Side-chain replacements in a minibinder against a putative ATPase

The target is a putative ATPase from the spotted fever group, or possibly one domain of it. Its site is a largely hydrophobic surface of strands and flanking helices, with charged and polar residues along the rim.

Target sequence: MVIFGLYYLRDKQKREVDLVITKDNQPWILVEAKVSDSTVSSSLKYFHELLKPEFSFQVIQNKQAISGSCFDKPGLWIVPAITFLSQLV

Starting binder, 71 residues: QKLSFEEKLKKIFGDDDYESKDYIKKIEKLFKKYGNKEKEALKKPKNASEKEYKEILKYLVYAKLKKKNNQ

This is the structural model for those sequences.
Amino acid sequence: MVIFGLYYLRDKQKREVDLVITKDNQPWILVEAKVSDSTVSSSLKYFHELLKPEFSFQVIQNKQAISGSCFDKPGLWIVPAITFLSQLV
Amino acid sequence: QKLSFEEKLKKIFGDDDYESKDYIKKIEKLFKKYGNKEKEALKKPKNASEKEYKEILKYLVYAKLKKKNNQ
Repeated sequence: MVIFGLYYLRDKQKREVDLVITKDNQPWILVEAKVSDSTVSSSLKYFHELLKPEFSFQVIQNKQAISGSCFDKPGLWIVPAITFLSQLV
Repeated sequence: QKLSFEEKLKKIFGDDDYESKDYIKKIEKLFKKYGNKEKEALKKPKNASEKEYKEILKYLVYAKLKKKNNQ
């Protein structure tokens, strides 16, 4: 049985990510939400390297859905919010 | 042998050098707001302000995970 958790994370240097999703108490997915396409958040990159989740996504509100899977390859990706939400669990 | 997320945070930051609060109460407030209108809430991220978009995203992720945890 797999148990999922959901957290907010901010350190004392004011670096933060909007969501941490855990899978069986392990960091699984980090999420940073942006309205428009932009460079990768430095905070998202920092926590990705620190926590070593399978995925980190910068999810973009104003980005058109794509037909490919955002979960095919582990890593740090910029993806449309609608694609991420439709493919999550 | 594997450290949990919370154990990792304590090892890296100690007890006081990070904030990782349980989002449950905050998100449950939003869930009550959208509870009977979940399909409508799924349509709202398109034109929301960034603050509203982040709140809706957190709600939708929570709802998906809660459904999976209950199966």

The structures and effects on binding described here are computed, so they are plausible estimates rather than measurements. Each mutant is compared with the parent, meaning the best design so far, and every replacement is in the binder.

1. L60F changes a leucine in the binder's fourth helix that rests on target L85. With L60F in place, predicted binding is weaker than for the parent. The phenylalanine still touches L85 but finds no new partner. The contacts do not explain the loss, though a rigid ring may fit less well here than leucine.

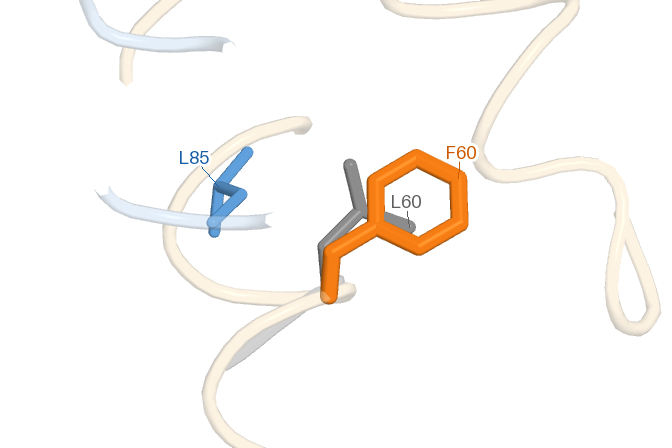
L60F beside target L85, with the old side chain in gray, the new one in orange and target residues in blue. The close-ups each come from a single predicted structure, whose polar contacts are dashed; the text counts only contacts that most of the models share.

2. Y53L removes a tyrosine in the same helix that lies against target A33, K34, Q61 and A81 and hydrogen bonds to the backbone of V59. The replacement is likely a setback. The mutant cannot be placed on the target with confidence. Leucine has neither the reach of the ring nor its hydroxyl, which suggests that this spot needs packing and a polar anchor together.

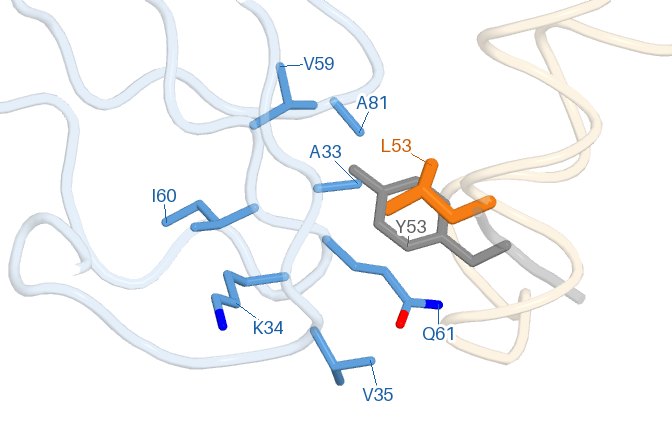
Y53L with target A33, K34, V59, Q61 and A81.

3. S20V+N69Q alters a strand serine that hydrogen bonds to the backbone of target Y8, and an asparagine that touches target F4 and bonds to its backbone. Predicted binding improves, and this mutant becomes the parent. Binder V20 now leans on target Y7, while Q69 keeps the bond to F4 and reaches I3. Binder E19 and K21 also settle against target Y8. Valine's preference for strands and glutamine's extra length could each help, but their effects are not separated.

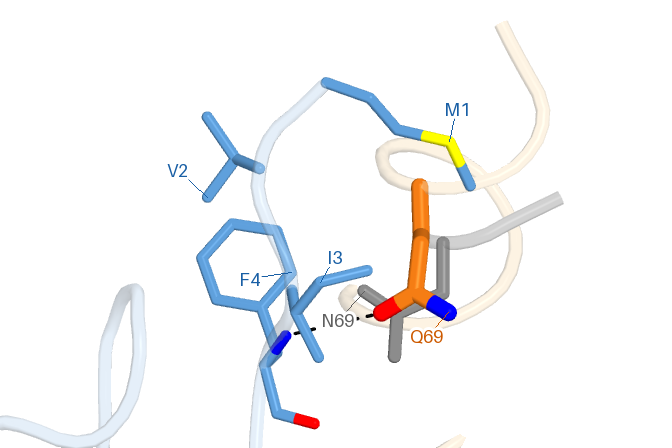
N69Q with target residues M1 to F4.

4. Y18H+S49A+E50R changes a tyrosine that grazes target L9 through K12, a serine with no lasting contact, and a glutamate against target V35. Together they greatly weaken predicted binding, and no reliable pose emerges. The charge reversal is one suspect, since it could put an arginine near target K34, but the other replacements may also contribute.

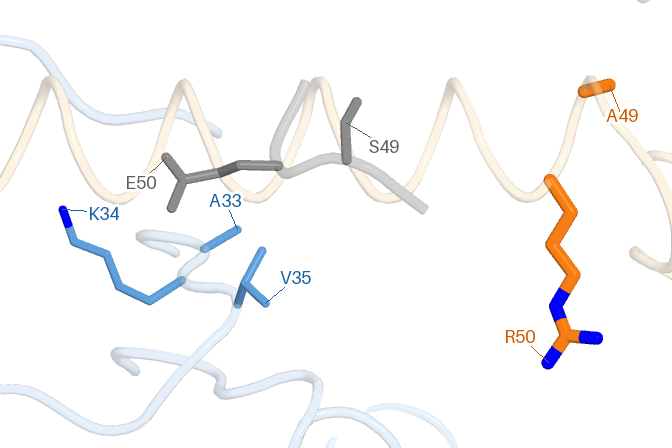
E50R and S49A near target A33, K34 and V35, with the mutant laid onto the parent's pose.

5. V20A+I24F+V61W changes the valine on target Y7, an isoleucine on target G5 and L6, and a valine nestled among target L6, L19, I21 and L88. Incorporating these is expected to reduce affinity sharply. A20 only skims the target, and F24 retains just L6. The tryptophan reaches target I29 and F84 but leaves L19, while binder K64 loses hold of target L85. The large ring may be prying the helix out of its seat, so new contacts need not mean a better fit.

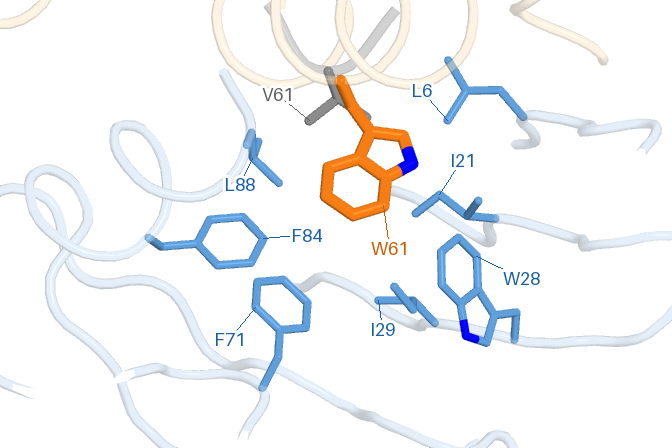
V61W among target L6, I21, I29, F84 and L88.

6. L3Q+S4K changes a leucine whose backbone hydrogen bonds to target Q26 and a serine that brushes target N25. In their presence, modelled binding appears diminished. Both new residues merely graze N25, and the Q26 bond is gone. Binder F5 also loses its backbone bond to N25 and its contact with target L51, suggesting that this whole end of the binder has shifted.

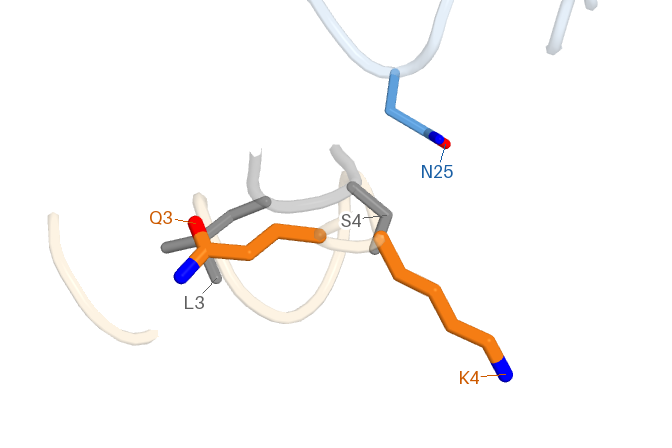
L3Q and S4K near target N25, with the parent binder laid onto the mutant's pose.

7. S4A+K21V+L65R changes that same serine, a lysine paired through its backbone with target Y8, and a leucine against target F4, I21 and V89. With these in place, predicted binding is far weaker than for the parent. A4 and V21 behave much like their predecessors. R65 leaves I21, lies along target F4, W28 and L88, and bonds to the backbone of V89, while binder Q69 loses its bond to F4. Putting a charge into this hydrophobic patch is the likeliest cause.

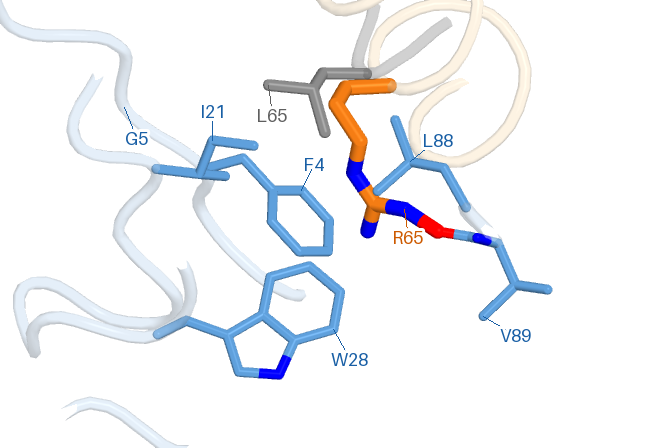
L65R with target F4, I21, W28, L88 and V89.

8. V61F+K64R changes the valine among target L6, L19, I21 and L88, and a lysine that lies along target L85 and L88 and bonds to the L85 backbone. The pair is likely a major setback. The modelled complex has no dependable arrangement. Arginine keeps the charge, so suspicion falls more on the phenylalanine: as with tryptophan, there may be too little room for a ring at binder position 61.

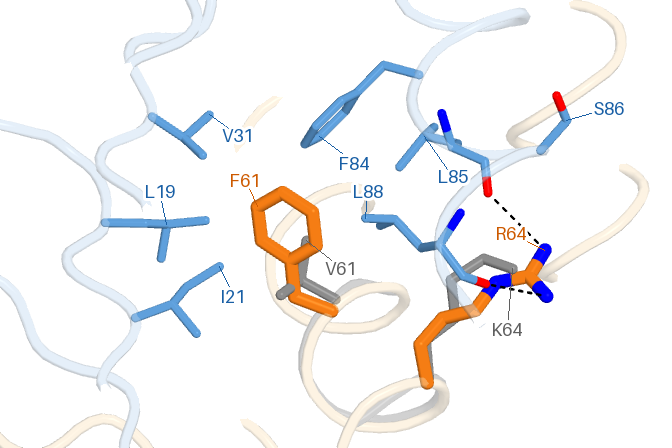
V61F and K64R with target L19, I21, F84, L85 and L88.

9. K8R+K64D replaces a lysine resting on target P27 and the lysine bonded to target L85. Predicted binding deteriorates. R8 trades P27 for a hydrogen bond to target Q26, whose bond to binder L3 disappears. D64 touches only target L88. Aspartate is short and cannot donate a hydrogen bond to a backbone carbonyl, which plausibly explains the lost grip on L85.

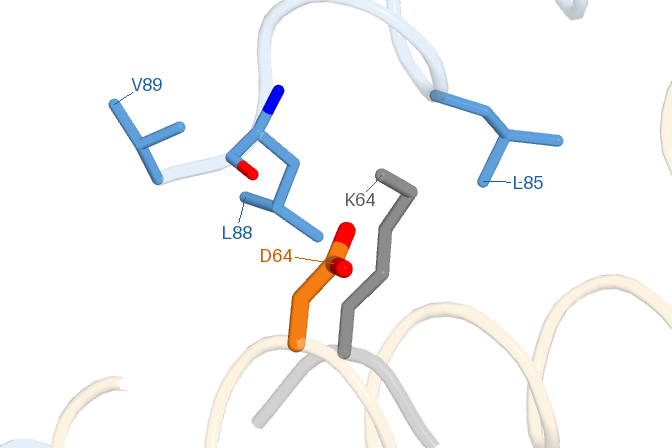
K64D with target L85, L88 and V89.

10. I24V+Q69M shortens the isoleucine on target G5 and L6 and replaces the glutamine that touches target I3 and bonds to the F4 backbone. The combination weakens binding in the prediction. V24 no longer holds steadily to the target, and M69 lies against I3 and F4 without the hydrogen bond. Either loss could account for the result.

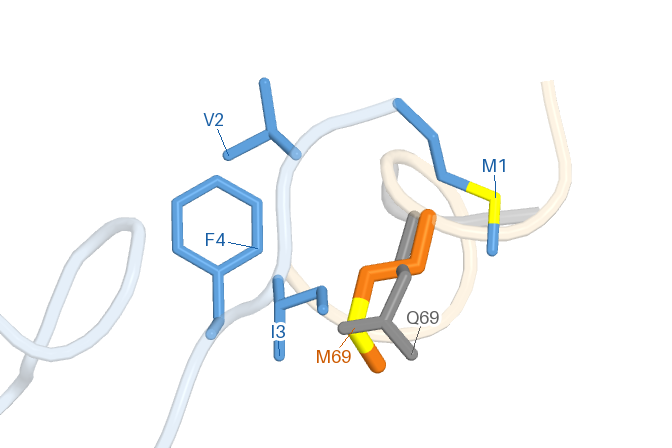
Q69M with target residues M1 to F4.

11. P45I replaces a proline in the binder's third helix that has no persistent target contact in the parent. Incorporating it is expected to boost affinity, and it is carried forward. The backbone of I45 hydrogen bonds to target Q61, and nearby binder L42 now packs against target I82 and L85. Farther off, binder Y23 gains a bond to the backbone of target D18, though some contacts elsewhere lapse. The benefit is probably indirect, with removal of the proline letting this helix sit closer.

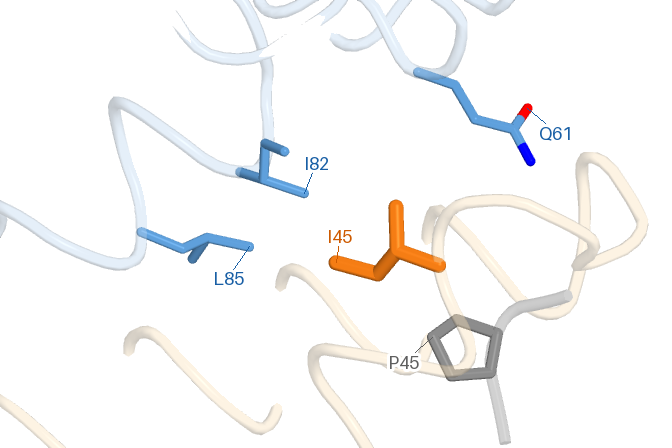
P45I with target Q61, I82 and L85.

12. F5Q+L9M+V61T changes a phenylalanine seated among target Y7, V20, T22, P27 and L51, a leucine on target L9, and the valine now touching target L19, I21, F84 and L88. In their presence, predicted binding appears diminished. Q5 disengages, and binder K2, L3 and K8 lose their contacts too. M9 moves to target Y7, while T61 keeps only L19 and L88. Polar side chains seem poorly suited to the two hydrophobic pockets.

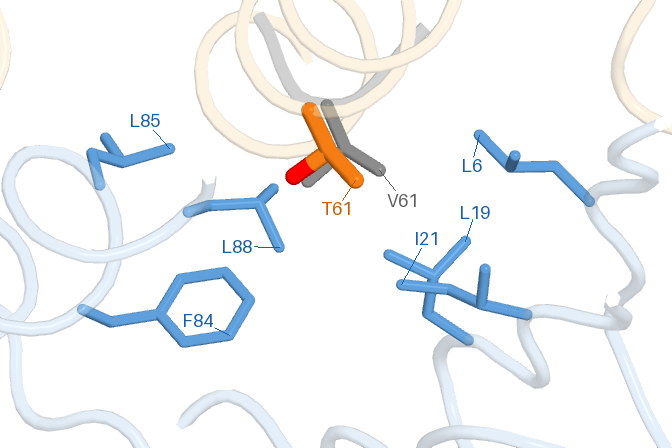
V61T with target L19, I21, F84, L85 and L88.

13. F13M+N47I+L60K changes a phenylalanine on target D11 and L50, an asparagine that grazes target Q61, and the leucine on target L85. With these in place, predicted binding is much weaker than for the parent. There is no trustworthy pose to inspect. Losing the ring and placing a charge against L85 are both plausible causes.

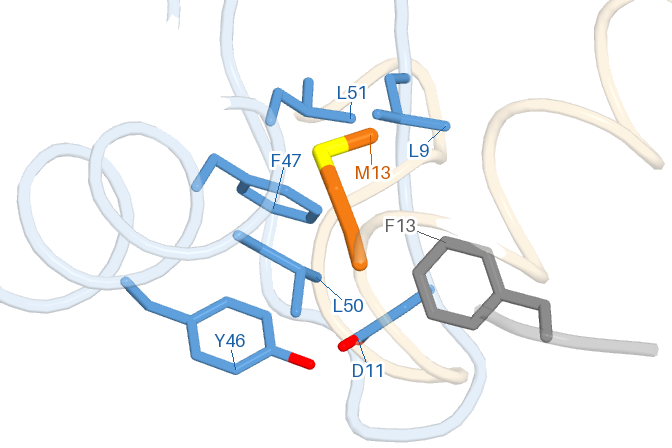
F13M near target L9, D11, Y46, F47 and L50, with the mutant laid onto the parent's pose.

14. L3I+L9F+A48N changes the leucine bonded through its backbone to target Q26, the leucine on target L9, and an alanine whose backbone bonds to target Q61. This is likely a step backward. F9 and N48 preserve the old contacts, but I3 loses Q26 and only brushes target N25. Glutamine at this position lost the same bond, so leucine may help set the local backbone.

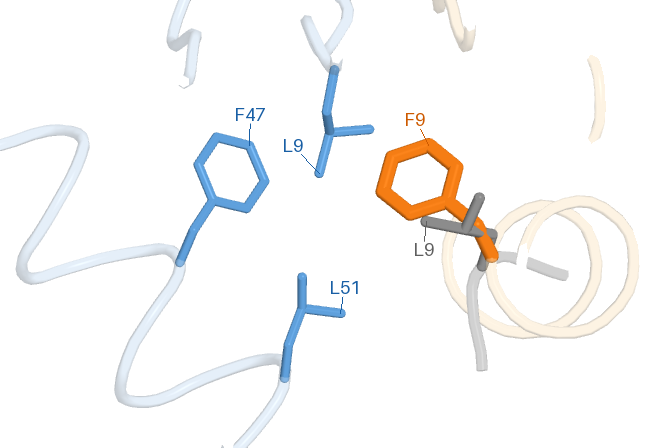
L9F with target L9, F47 and L51.

15. S4L+D17T+Q69L changes the serine skimming target N25 and Q26, an aspartate paired through its backbone with target K12, and the glutamine on target I3 and F4. Modelled binding worsens. L4 packs against N25 and T17 keeps the backbone pairing, but it gives up a negative charge beside K12. L69 touches target V2 and F4 with no hydrogen bond, and binder K68 slips off F4. The added hydrophobic contact apparently does not repay these losses.

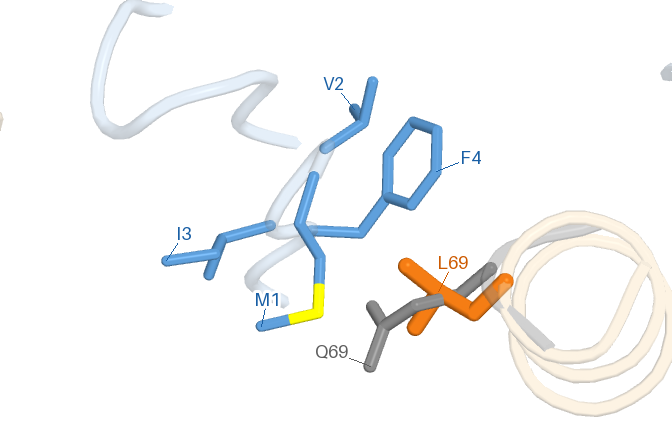
Q69L with target residues M1 to F4.

16. F5L+Y23T+K58F changes the phenylalanine in the pocket between target Y7 and P27, a tyrosine spanning target L6, Y7, Y8, D18 and L19, and a lysine that hardly reaches target L6 and D18. The set strengthens predicted binding and becomes the parent. L5 keeps all the phenylalanine's contacts. T23 gives up D18 and L19 but adds a hydrogen bond to the L6 backbone, and F58 packs on target D18 and A33. Binder D17 also forms a salt bridge with target K12. The smaller threonine may make room for the new ring, though no replacement can be credited alone.

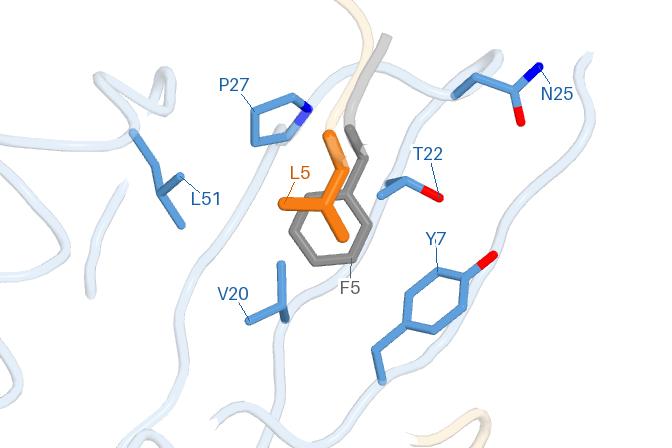
F5L among target Y7, V20, T22, N25, P27 and L51.

17. I27V+Q69M trims an isoleucine that grazes target L6 and replaces the glutamine bonded to the backbone of target F4. Incorporating them is expected to reduce affinity, so the parent stays. V27 has no stable contact, and M69 again keeps I3 and F4 without the hydrogen bond. That bond is lost in every mutant with a hydrophobic residue at 69, which suggests that it matters, although each carries other replacements.

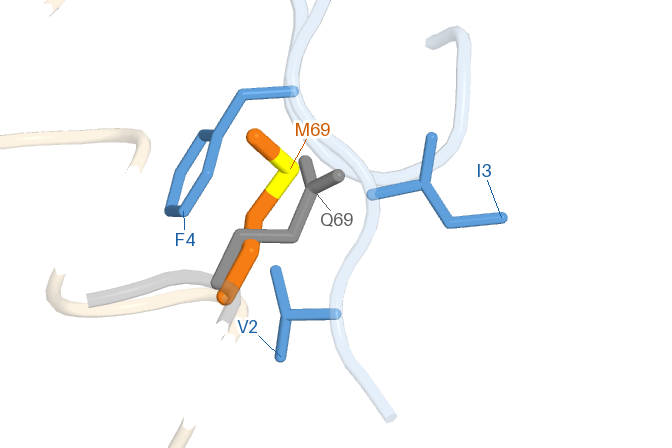
Q69M with target V2, I3 and F4.

The best design is mutant 16, which carries F5L+S20V+Y23T+P45I+K58F+N69Q relative to the start. It is predicted to bind far better than the starting binder, with a confidently modelled interface.

Final binder: QKLSLEEKLKKIFGDDDYEVKDTIKKIEKLFKKYGNKEKEALKKIKNASEKEYKEILFYLVYAKLKKKQNQ

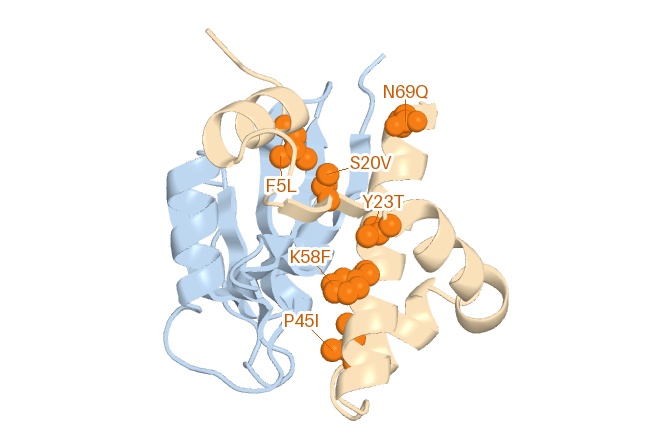
The final complex, with the target in pale blue, the binder in pale orange and side chains that differ from the start as orange spheres.

The predictions favor a binder that pairs its backbone with the target strand from L6 to K12 and fills the hydrophobic surfaces on either side. Along that strand, the best design uses valine at binder position 20, threonine at 23 and an aspartate at 17 facing target K12. In the first helix, position 5 suits leucine or phenylalanine in the pocket between target Y7 and P27, with F13 packing nearby.

The binder's fourth helix carries much of the rest. The predictions favor tyrosine at 53, a small hydrophobic valine at 61, and leucines at 57, 60 and 65, and they accommodate phenylalanine at 58. At the edges they favor side chains that can donate hydrogen bonds to the target's backbone, namely lysine at 64 for L85 and glutamine at 69 for F4. Isoleucine does better than proline at 45.

The clearest things to avoid, each tested alone, are leucine at 53 and phenylalanine at 60. Mutants with several replacements also argue, less directly, against rings or polar groups at 61, glutamine at 5, charges at 60 and 65, hydrophobic residues at 69, and replacing binder L3.